The target is a protein containing a peptidase C39-like domain. Its binding site is a largely hydrophobic surface of strands and loops, and the binder set against it is a helical minibinder of 67 residues.

Target sequence: MKIKKILYGDNDYGFFTDINNKEIKKINTADIKYYSWLTIGRFNNANNHCAATTSTNLDIFFTKLNYLSDNDIFDEHHDLIGNGPVLWFANKTKKILKNKHIKLKNKTHFFNKINHIKENIDKGNISTLLLSEALFNWHWVICVGYVEMTNNETILIIVDNWHNTTRYYRPNIGSRFISTTSYFVA

Starting binder: MAKSAIEEVLPGFKGNKKELREYLERAVKAKSKEELIEIGEEMKEKLDIDDNGPAIIFITTLIFFHQ

Folding the sequences together gives this model.
């Protein structure tokens, strides 16, 4: 029910922006200072293309160079990946980055693997999360950091592909972890 | 609706797509999380499926939304 999910966050997936700064014990992020996150709405294709948008943001993060326009980078990823959540997009992203001389490796875990996400962030790397708020309603987001609260709750800092600013996500609240994929340069 | 999700999984599979479809259709009809785990393990063994593949994502999604 949408009303129940809105009570846990700002949208159907439970993402939110209001965090009590006084209750933060620790905050850690990957090095994202120079990034402008791209969103689904920035591209003319109005179809569900969260995988292509996620793949584009991975490209920009790992190449650290915007030597093409945002649309040219997106078109490259979208042409190969297509619309929808696209459960196989990581291999296509790796193929594109190999042509740019970046040998990317990935590792996927299923279910809630918060400690692996935190370890990856601590090494300066990002992960993609496949989330679901309803059966077979999948959405890709990028985990770029985490917050440890004074009560030892871990909250993830995500790029949700809907906003150009980060959001917060409580693991398995409002939407469920389906998979987590970490990415690193080989 | 579950049949459309199956169509997201099948095109990427390099093995016997008919056998995979049968496993995924059986998974949709499963009555418990335990049955889903058994189907997933049998499917992985019989079809040599990568633990990181979309068929496993499909089963994992069912487990999370099954009672």
């Amino acid at each position: 029910m949408k009303i129940k999910k809105i009570l846990y966050g700002d949208n159907d997936y439970g993402f939110f922006t209001d965090i009590n700064n006084k209750e933060i014990k620790k905050i850690n992020t990957a090095d994202i200072k120079y990034y402008s996150w791209l969103t689904i709405g920035r591209f003319n294709n109005a179809n569900n293309h969260c995988a292509a948008t996620t793949s584009t943001n991975l490209d920009i993060f790992f190449t650290k160079l915007n030597y093409l326009s945002d649309n040219d980078i997106f078109d490259e990823h979208h042409d190969l990946i297509g619309n929808g959540p696209v459960l196989w997009f990581a291999n296509k992203t790796k193929k594109i980055l190999k042509n740019k001389h970046i040998k990317l490796k990935n590792k996927t875990h299923f279910f809630n693997k918060i400690n692996h996400i935190k370890e990856n962030i601590d090494k300066g790397n990002i992960s993609t999360l496949l989330l679901s708020e309803a059966l077979f309603n999948w959405h890709w987001v990028i985990c770029v950091g985490y917050v440890e609260m004074t009560n030892n709750e871990t909250i993830l800092i995500i790029v949700d592909n809907w906003h150009n600013t980060t959001r917060y996500y409580r693991p398995n609240i409002g939407s469920r972890f389906i998979s987590t994929t970490s990415y690193f340069v080989a | 609706m579950a049949k459309s999700a199956i169509e997201e999984v099948l095109p990427g599979f390099k093995g016997n797509k008919k056998e995979l479809r049968e496993y995924l259709e059986r998974a949709v009809k499963a009555k418990s999380k335990e049955e889903l785990i058994e189907i997933g393990e049998e499917m992985k063994e019989k079809l040599d499926i990568d633990d990181n593949g979309p068929a496993i994502i499909f089963i994992t999604t069912l487990i999370f939304f099954h009672q």

The target's strands contribute T108, L130, W138, R176 and I178 to the site, while its loops supply L87, W88, F110 and F136. The binder meets them mainly with helix 4, helped by the loop just before it and by helix 1. All structures and binding outcomes here are computational estimates, and none has been measured. Each trial is compared with the parent sequence, meaning the best design up to that point, and every edit is to the binder.

Trial 1 makes the edit D51F, and predicted affinity is much lower. D51 sits in the loop before helix 4 and only grazes target F110. A phenylalanine might seem a natural partner for that ring, but the variant has no dependable bound structure. The loop may need a small polar residue here to keep its shape.

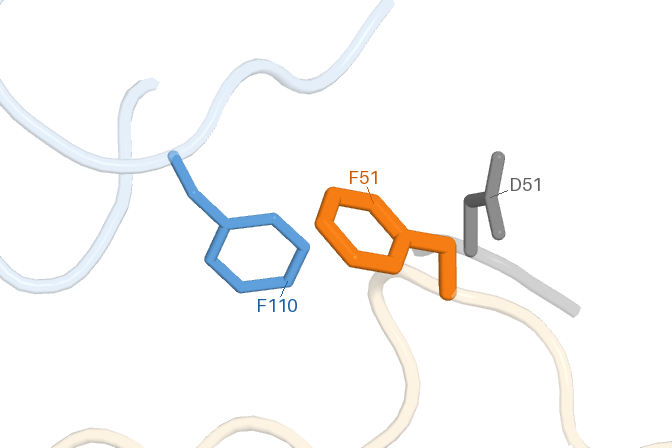
D51F beside target F110, with the old side chain in gray, the new one in orange and the target in blue. Each close-up shows one of several predicted models, with close polar atoms joined by dashes; some don't hold up in repeat predictions, and the text doesn't count them.

Trial 2 tests G53V, which brings a large predicted loss. G53 lies directly before helix 4, just within reach of target F110, and with valine the binder can no longer be placed reliably. Glycine allows backbone angles that a branched residue resists, so this turn probably depends on its freedom or its small size.

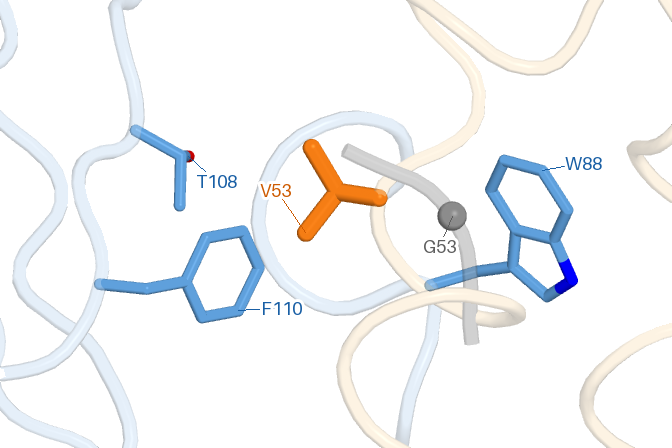
G53V with target W88, T108 and F110.

In trial 3, T61F is computed to be strongly unfavorable. From the middle of helix 4, T61 lies against target W138 and forms a hydrogen bond with it. Phenylalanine removes the hydroxyl group and needs far more room, and either change could explain why no clear binding mode emerges.

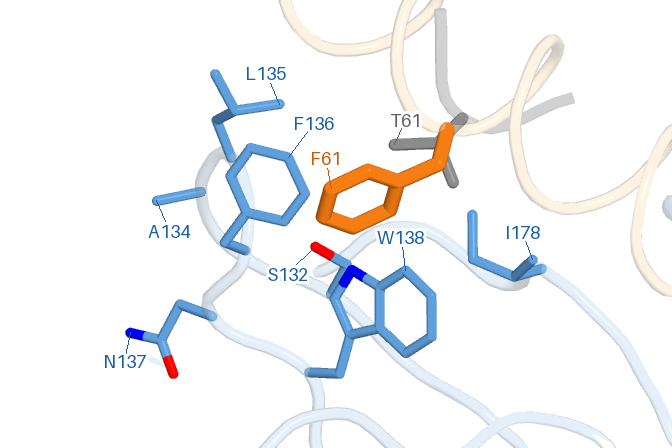
T61F among target residues including F136, W138 and I178.

Trial 4 combines A2V with I57F, and predicted affinity falls sharply. A2, in helix 1, only brushes target F136, whereas I57, in helix 4, nestles among target L87, F110 and L130. The variant's position on the target is uncertain. Crowding by the rigid ring at position 57 is a plausible cause, but the two edits cannot be separated.

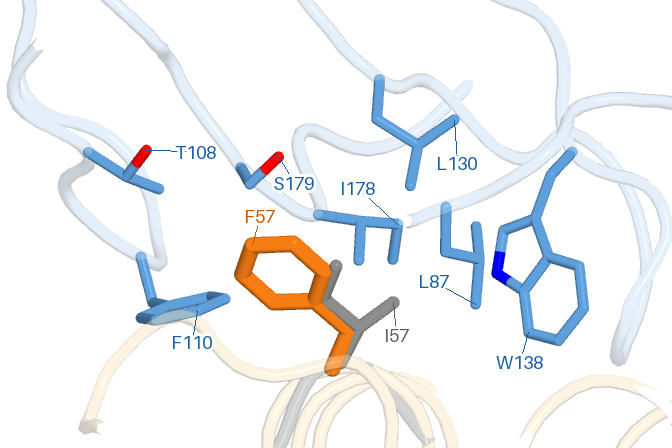
I57F, overlaid on the parent's pose, with target L87, F110, L130 and W138.

Trial 5 introduces T60K, with a large predicted loss. T60 in helix 4 rests against target I178, while the lysine variant yields no trustworthy complex. A long, charged side chain is probably a poor match for this nonpolar patch, where it could lose contact with water without finding a partner for its charge.

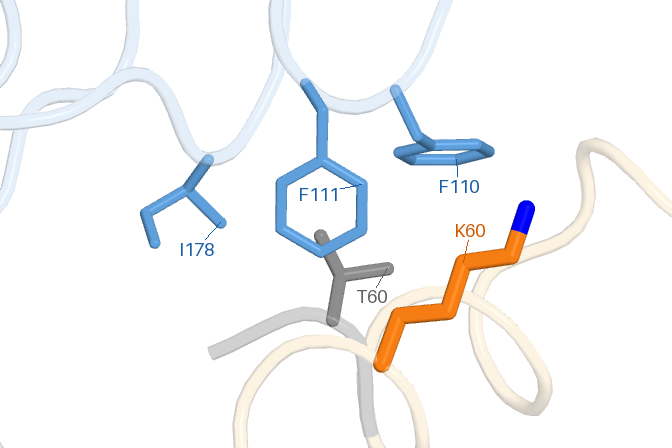
T60K near target F110, F111 and I178.

Trial 6 pairs A5I and N52S, a combination computed to be very unfavorable. A5 in helix 1 fits against target F136 and W138, and N52 in the loop meets target T108. Isoleucine may be too large for the first spot, or serine too short for the second. Without a reliable bound structure, neither edit can be singled out.

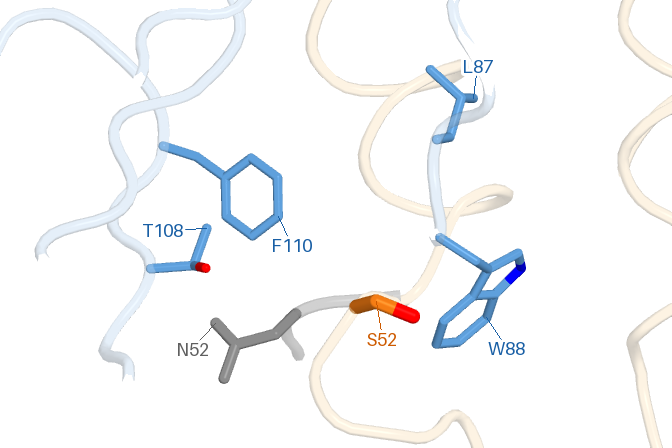
N52S, overlaid on the parent's pose, with target L87, W88, T108 and F110.

Trial 7 tries V9E, and predicted affinity is far lower. V9 in helix 1 makes only slight contact with target W88, which hardly explains why the variant has no well-defined placement. One possibility is that glutamate brings a charge into a sheltered spot between the helix and the target.

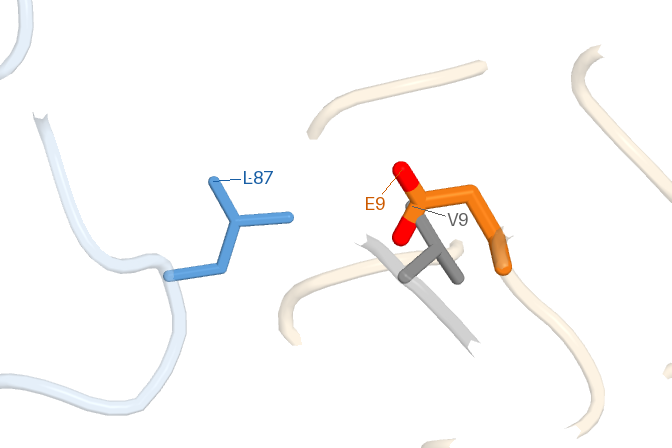
V9E next to target L87.

In trial 8, P54K and I56F together produce a large predicted loss. At the start of helix 4, P54 lies against target L87 and W88, and I56 against target F110. No credible arrangement is found for the new residues. Proline suits both the first turn of a helix and the face of an aromatic ring, so its removal may matter, though the added bulk at position 56 could too.

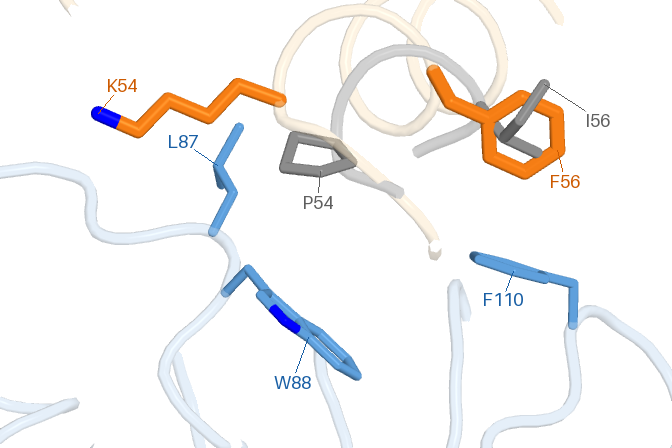
P54K and I56F with target L87, W88 and F110.

Trial 9 combines S4K with F64I, and predicted affinity is higher. Position 4 in helix 1 has no lasting contact with the target as either serine or lysine. In helix 4, I64 keeps the phenylalanine's contacts with target R176 and I178 and adds target F111. Binder I57 now reaches target W138 and binder I63 reaches target F111, while binder T60 leaves target I178.

The smaller, branched side chain may let helix 4 settle more snugly, although K4 could contribute through its charge or its preference for helices. Both edits enter the parent sequence.

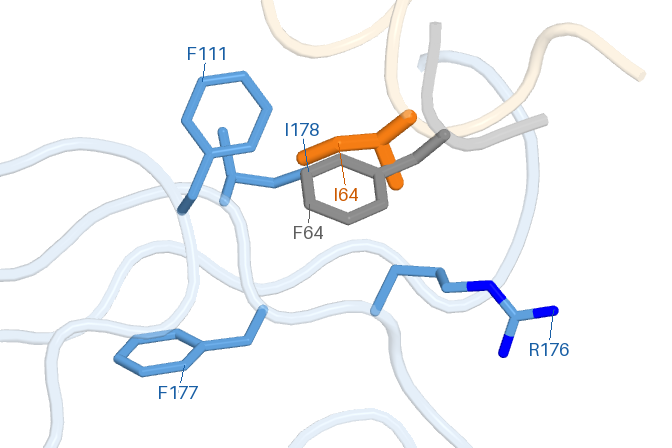
F64I with target F111, R176, F177 and I178.

Trial 10 makes the edit L62V, which is computed to be strongly unfavorable. L62 in helix 4 is one of the residues gathered around target F136, and with valine the complex becomes uncertain. Valine is still hydrophobic, but it is shorter and less comfortable in a helix, so it may fail to reach the ring or to support its neighbors.

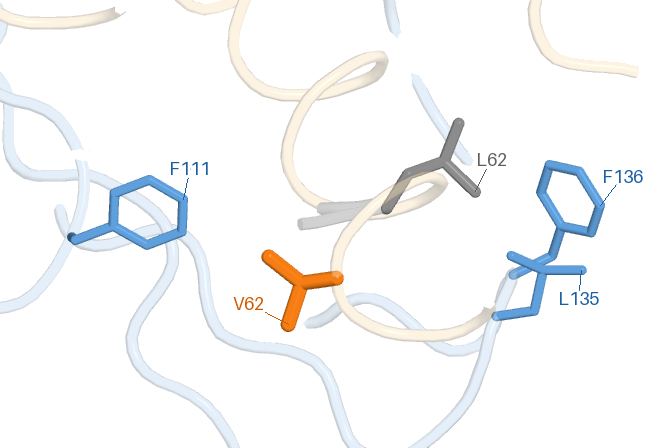
L62V with target F111, L135 and F136.

Trial 11 tests F58V, and the predicted loss is large. F58 sits one helical turn from binder L62 and also presses against target F136. The valine variant cannot be positioned with any assurance. A small aliphatic group probably cannot replace the broad surface that one aromatic ring offers another.

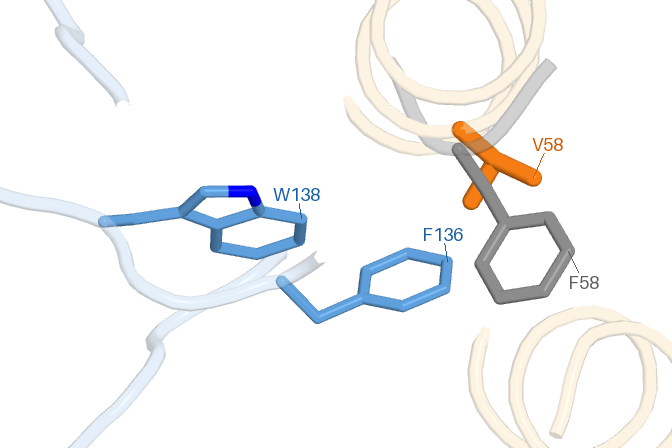
F58V beside target F136 and W138.

Trial 12 pairs A5M with L62Y, and predicted affinity is much lower. Both original residues touch target F136, and A5 also touches target W138. Both replacements are larger, and no convincing bound arrangement results. Overfilling the space around these target rings is a reasonable inference, though either edit might be responsible.

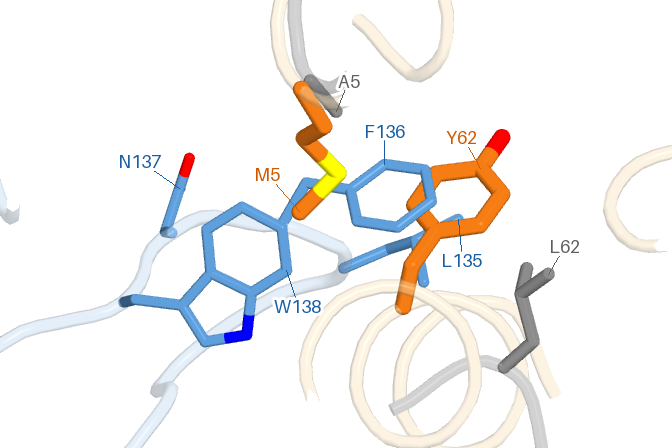
A5M and L62Y, overlaid on the parent's pose, with target L135, F136, N137 and W138.

In trial 13, V9A gives a large predicted loss. In the parent sequence, V9 makes a backbone hydrogen bond to target W88, whereas A9 merely skims target L87. Binder E8 loses target L87, and binder A5 and I57 both lose target W138, although binder I57 and T60 pick up target I178.

Alanine has the same backbone groups as valine, so the hydrogen bond is presumably lost through a shift in position. Taken with V9E, this suggests that valine's nonpolar bulk helps hold helix 1 in place.

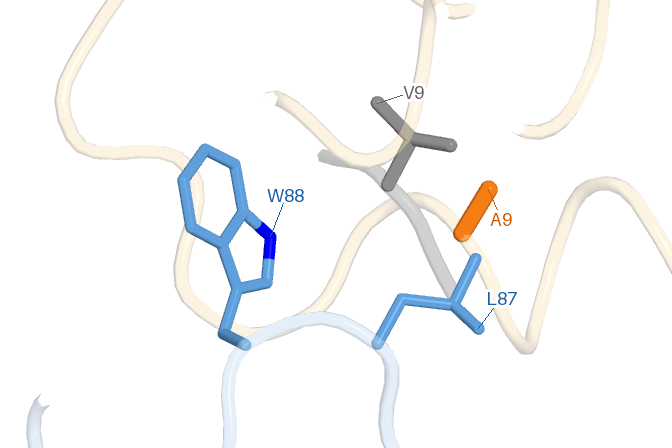
V9A with target L87 and W88.

Trial 14 introduces L62D, computed to be highly unfavorable. A short, charged side chain replaces the leucine that lies against target F136, and the binder has no dependable placement. Along with the valine and tyrosine variants, this suggests that position 62 needs leucine's shape as well as its nonpolar character.

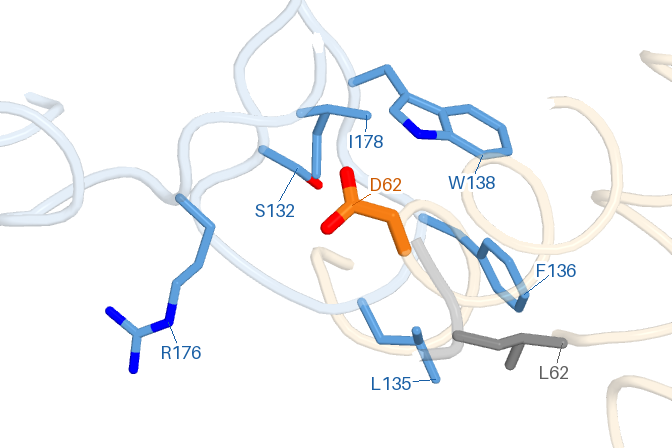
L62D, overlaid on the parent's pose, with target residues including L135, F136 and W138.

Trial 15 tries I56P, and the result is a predicted gain. Proline keeps isoleucine's contact with target F110, while binder T60, I63 and I64 all lose touch with target F111. The contacts alone do not explain the improvement.

Proline usually disrupts a helix, but position 56 is in the first turn of helix 4, where the backbone need not donate a helical hydrogen bond. Its rigid ring may steady that turn while still offering the target a nonpolar surface. I56P is carried forward.

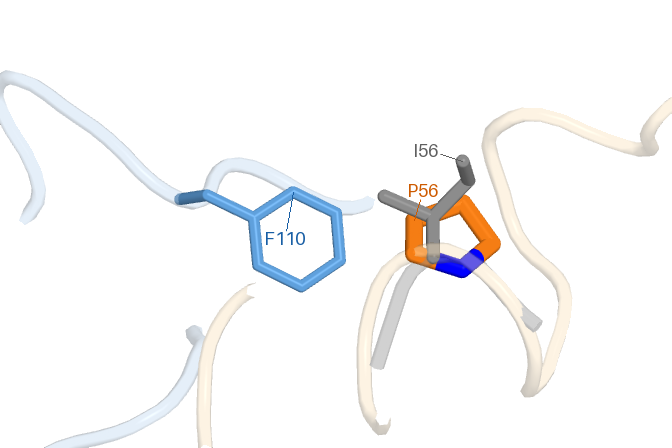
I56P beside target F110.

Trial 16 makes the edit G12S, and predicted affinity is essentially unchanged. In the loop after helix 1, serine turns a glancing contact with target W88 into a fuller one, and binder P11 also comes against that ring. The extra contact may be worth little, or may be offset by the loss of glycine's flexibility. The parent sequence keeps G12.

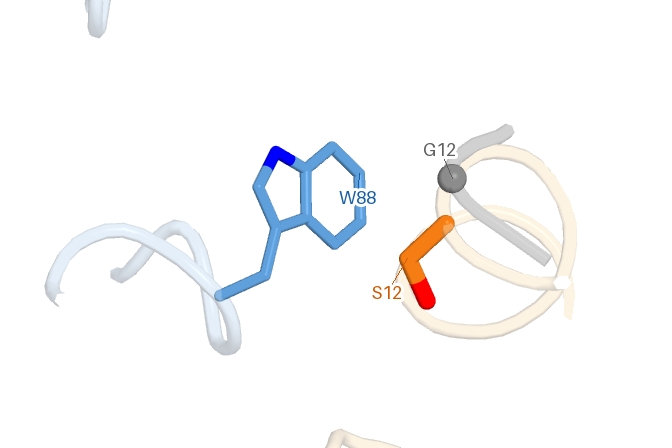
G12S next to target W88.

In trial 17, I57W is computed to be strongly unfavorable. I57 touches target L87, F110, L130 and W138, and tryptophan retains only F110. Binder A5 also loses target W138, binder E8 loses target L87 and binder T61 loses target F136, while binder T60 and I64 gain target F111. The large ring appears not to fit where isoleucine does and to displace the binder, a reading that also suits the earlier pair containing I57F.

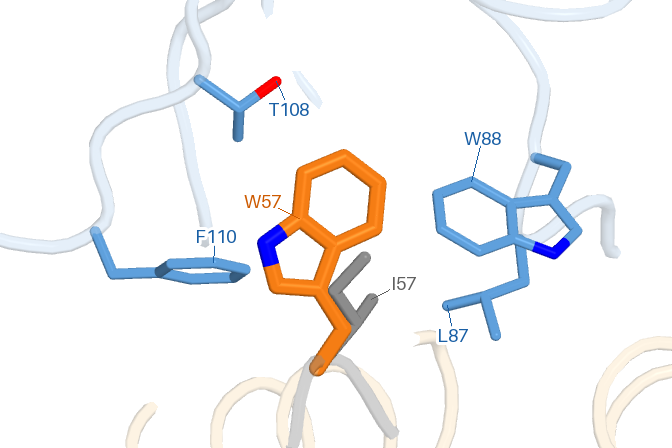
I57W, with the parent binder overlaid on the variant's pose, near target L87, W88, T108 and F110.

Trial 18 tests P11S, and predicted affinity is higher. P11, at the end of helix 1, has no consistent target contact, and serine only brushes target W88. The larger changes lie elsewhere: binder E8 gains contact with target V86 and a hydrogen bond to the backbone of target L87, and binder N52 reaches target K107. Removing a proline from the last turn may let helix 1 sit more comfortably against the target loop. P11S joins the parent sequence.

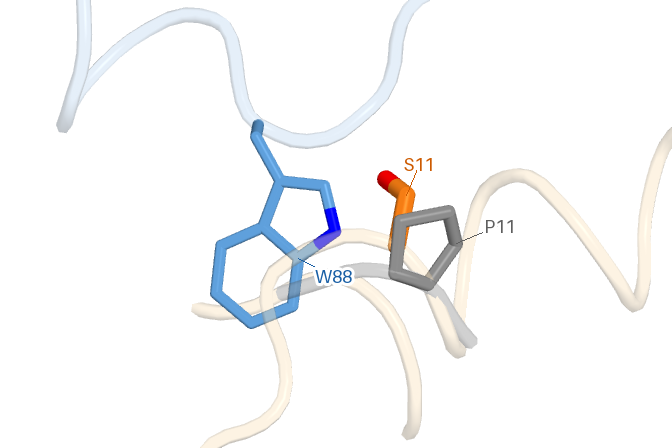
P11S near target W88.

The best design overall carries S4K, P11S, I56P and F64I. Its predicted affinity is far higher than that of the starting binder, and its interface is modelled with confidence.

Final binder: MAKKAIEEVLSGFKGNKKELREYLERAVKAKSKEELIEIGEEMKEKLDIDDNGPAPIFITTLIIFHQ

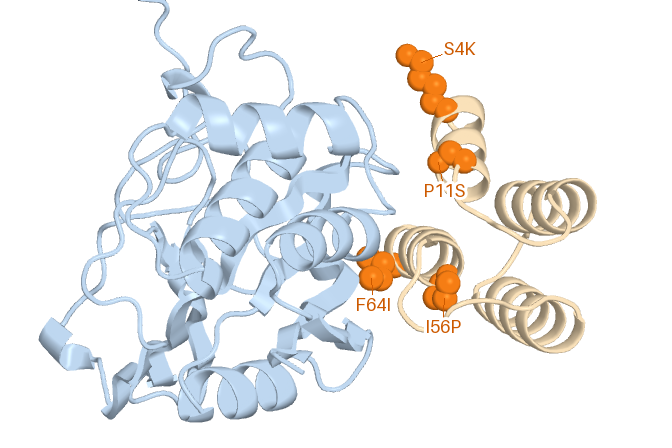
The whole final complex, with the target in pale blue, the binder in pale orange and the side chains that differ from the start as orange spheres.

The predictions favor a binder whose helix 4 presents closely sized, mostly nonpolar side chains. Isoleucine at 57 suits the cluster of target L87, F110, L130 and W138. Phenylalanine at 58 and leucine at 62 cover target F136, with a small alanine at 5 alongside, and threonine at 61 supplies a hydrogen bond to target W138. Farther along, binder I64, favored in company with K4, meets target R176 and I178. Binder F65 spans target S132 to L135, though no trial tests it.

Around this core, the predictions favor residues that appear to set the backbone: aspartate at 51, glycine at 53, and prolines at 54 and 56 against target W88 and F110, respectively. In helix 1 they favor valine at 9 and serine over proline at 11, with binder E8 and V9 hydrogen bonding to the target loop that holds L87 and W88. They argue against large aromatic rings at 51, 57 and 61, against the charged replacements tried at 9, 60 and 62, and against shortening the side chains at 9, 58 and 62.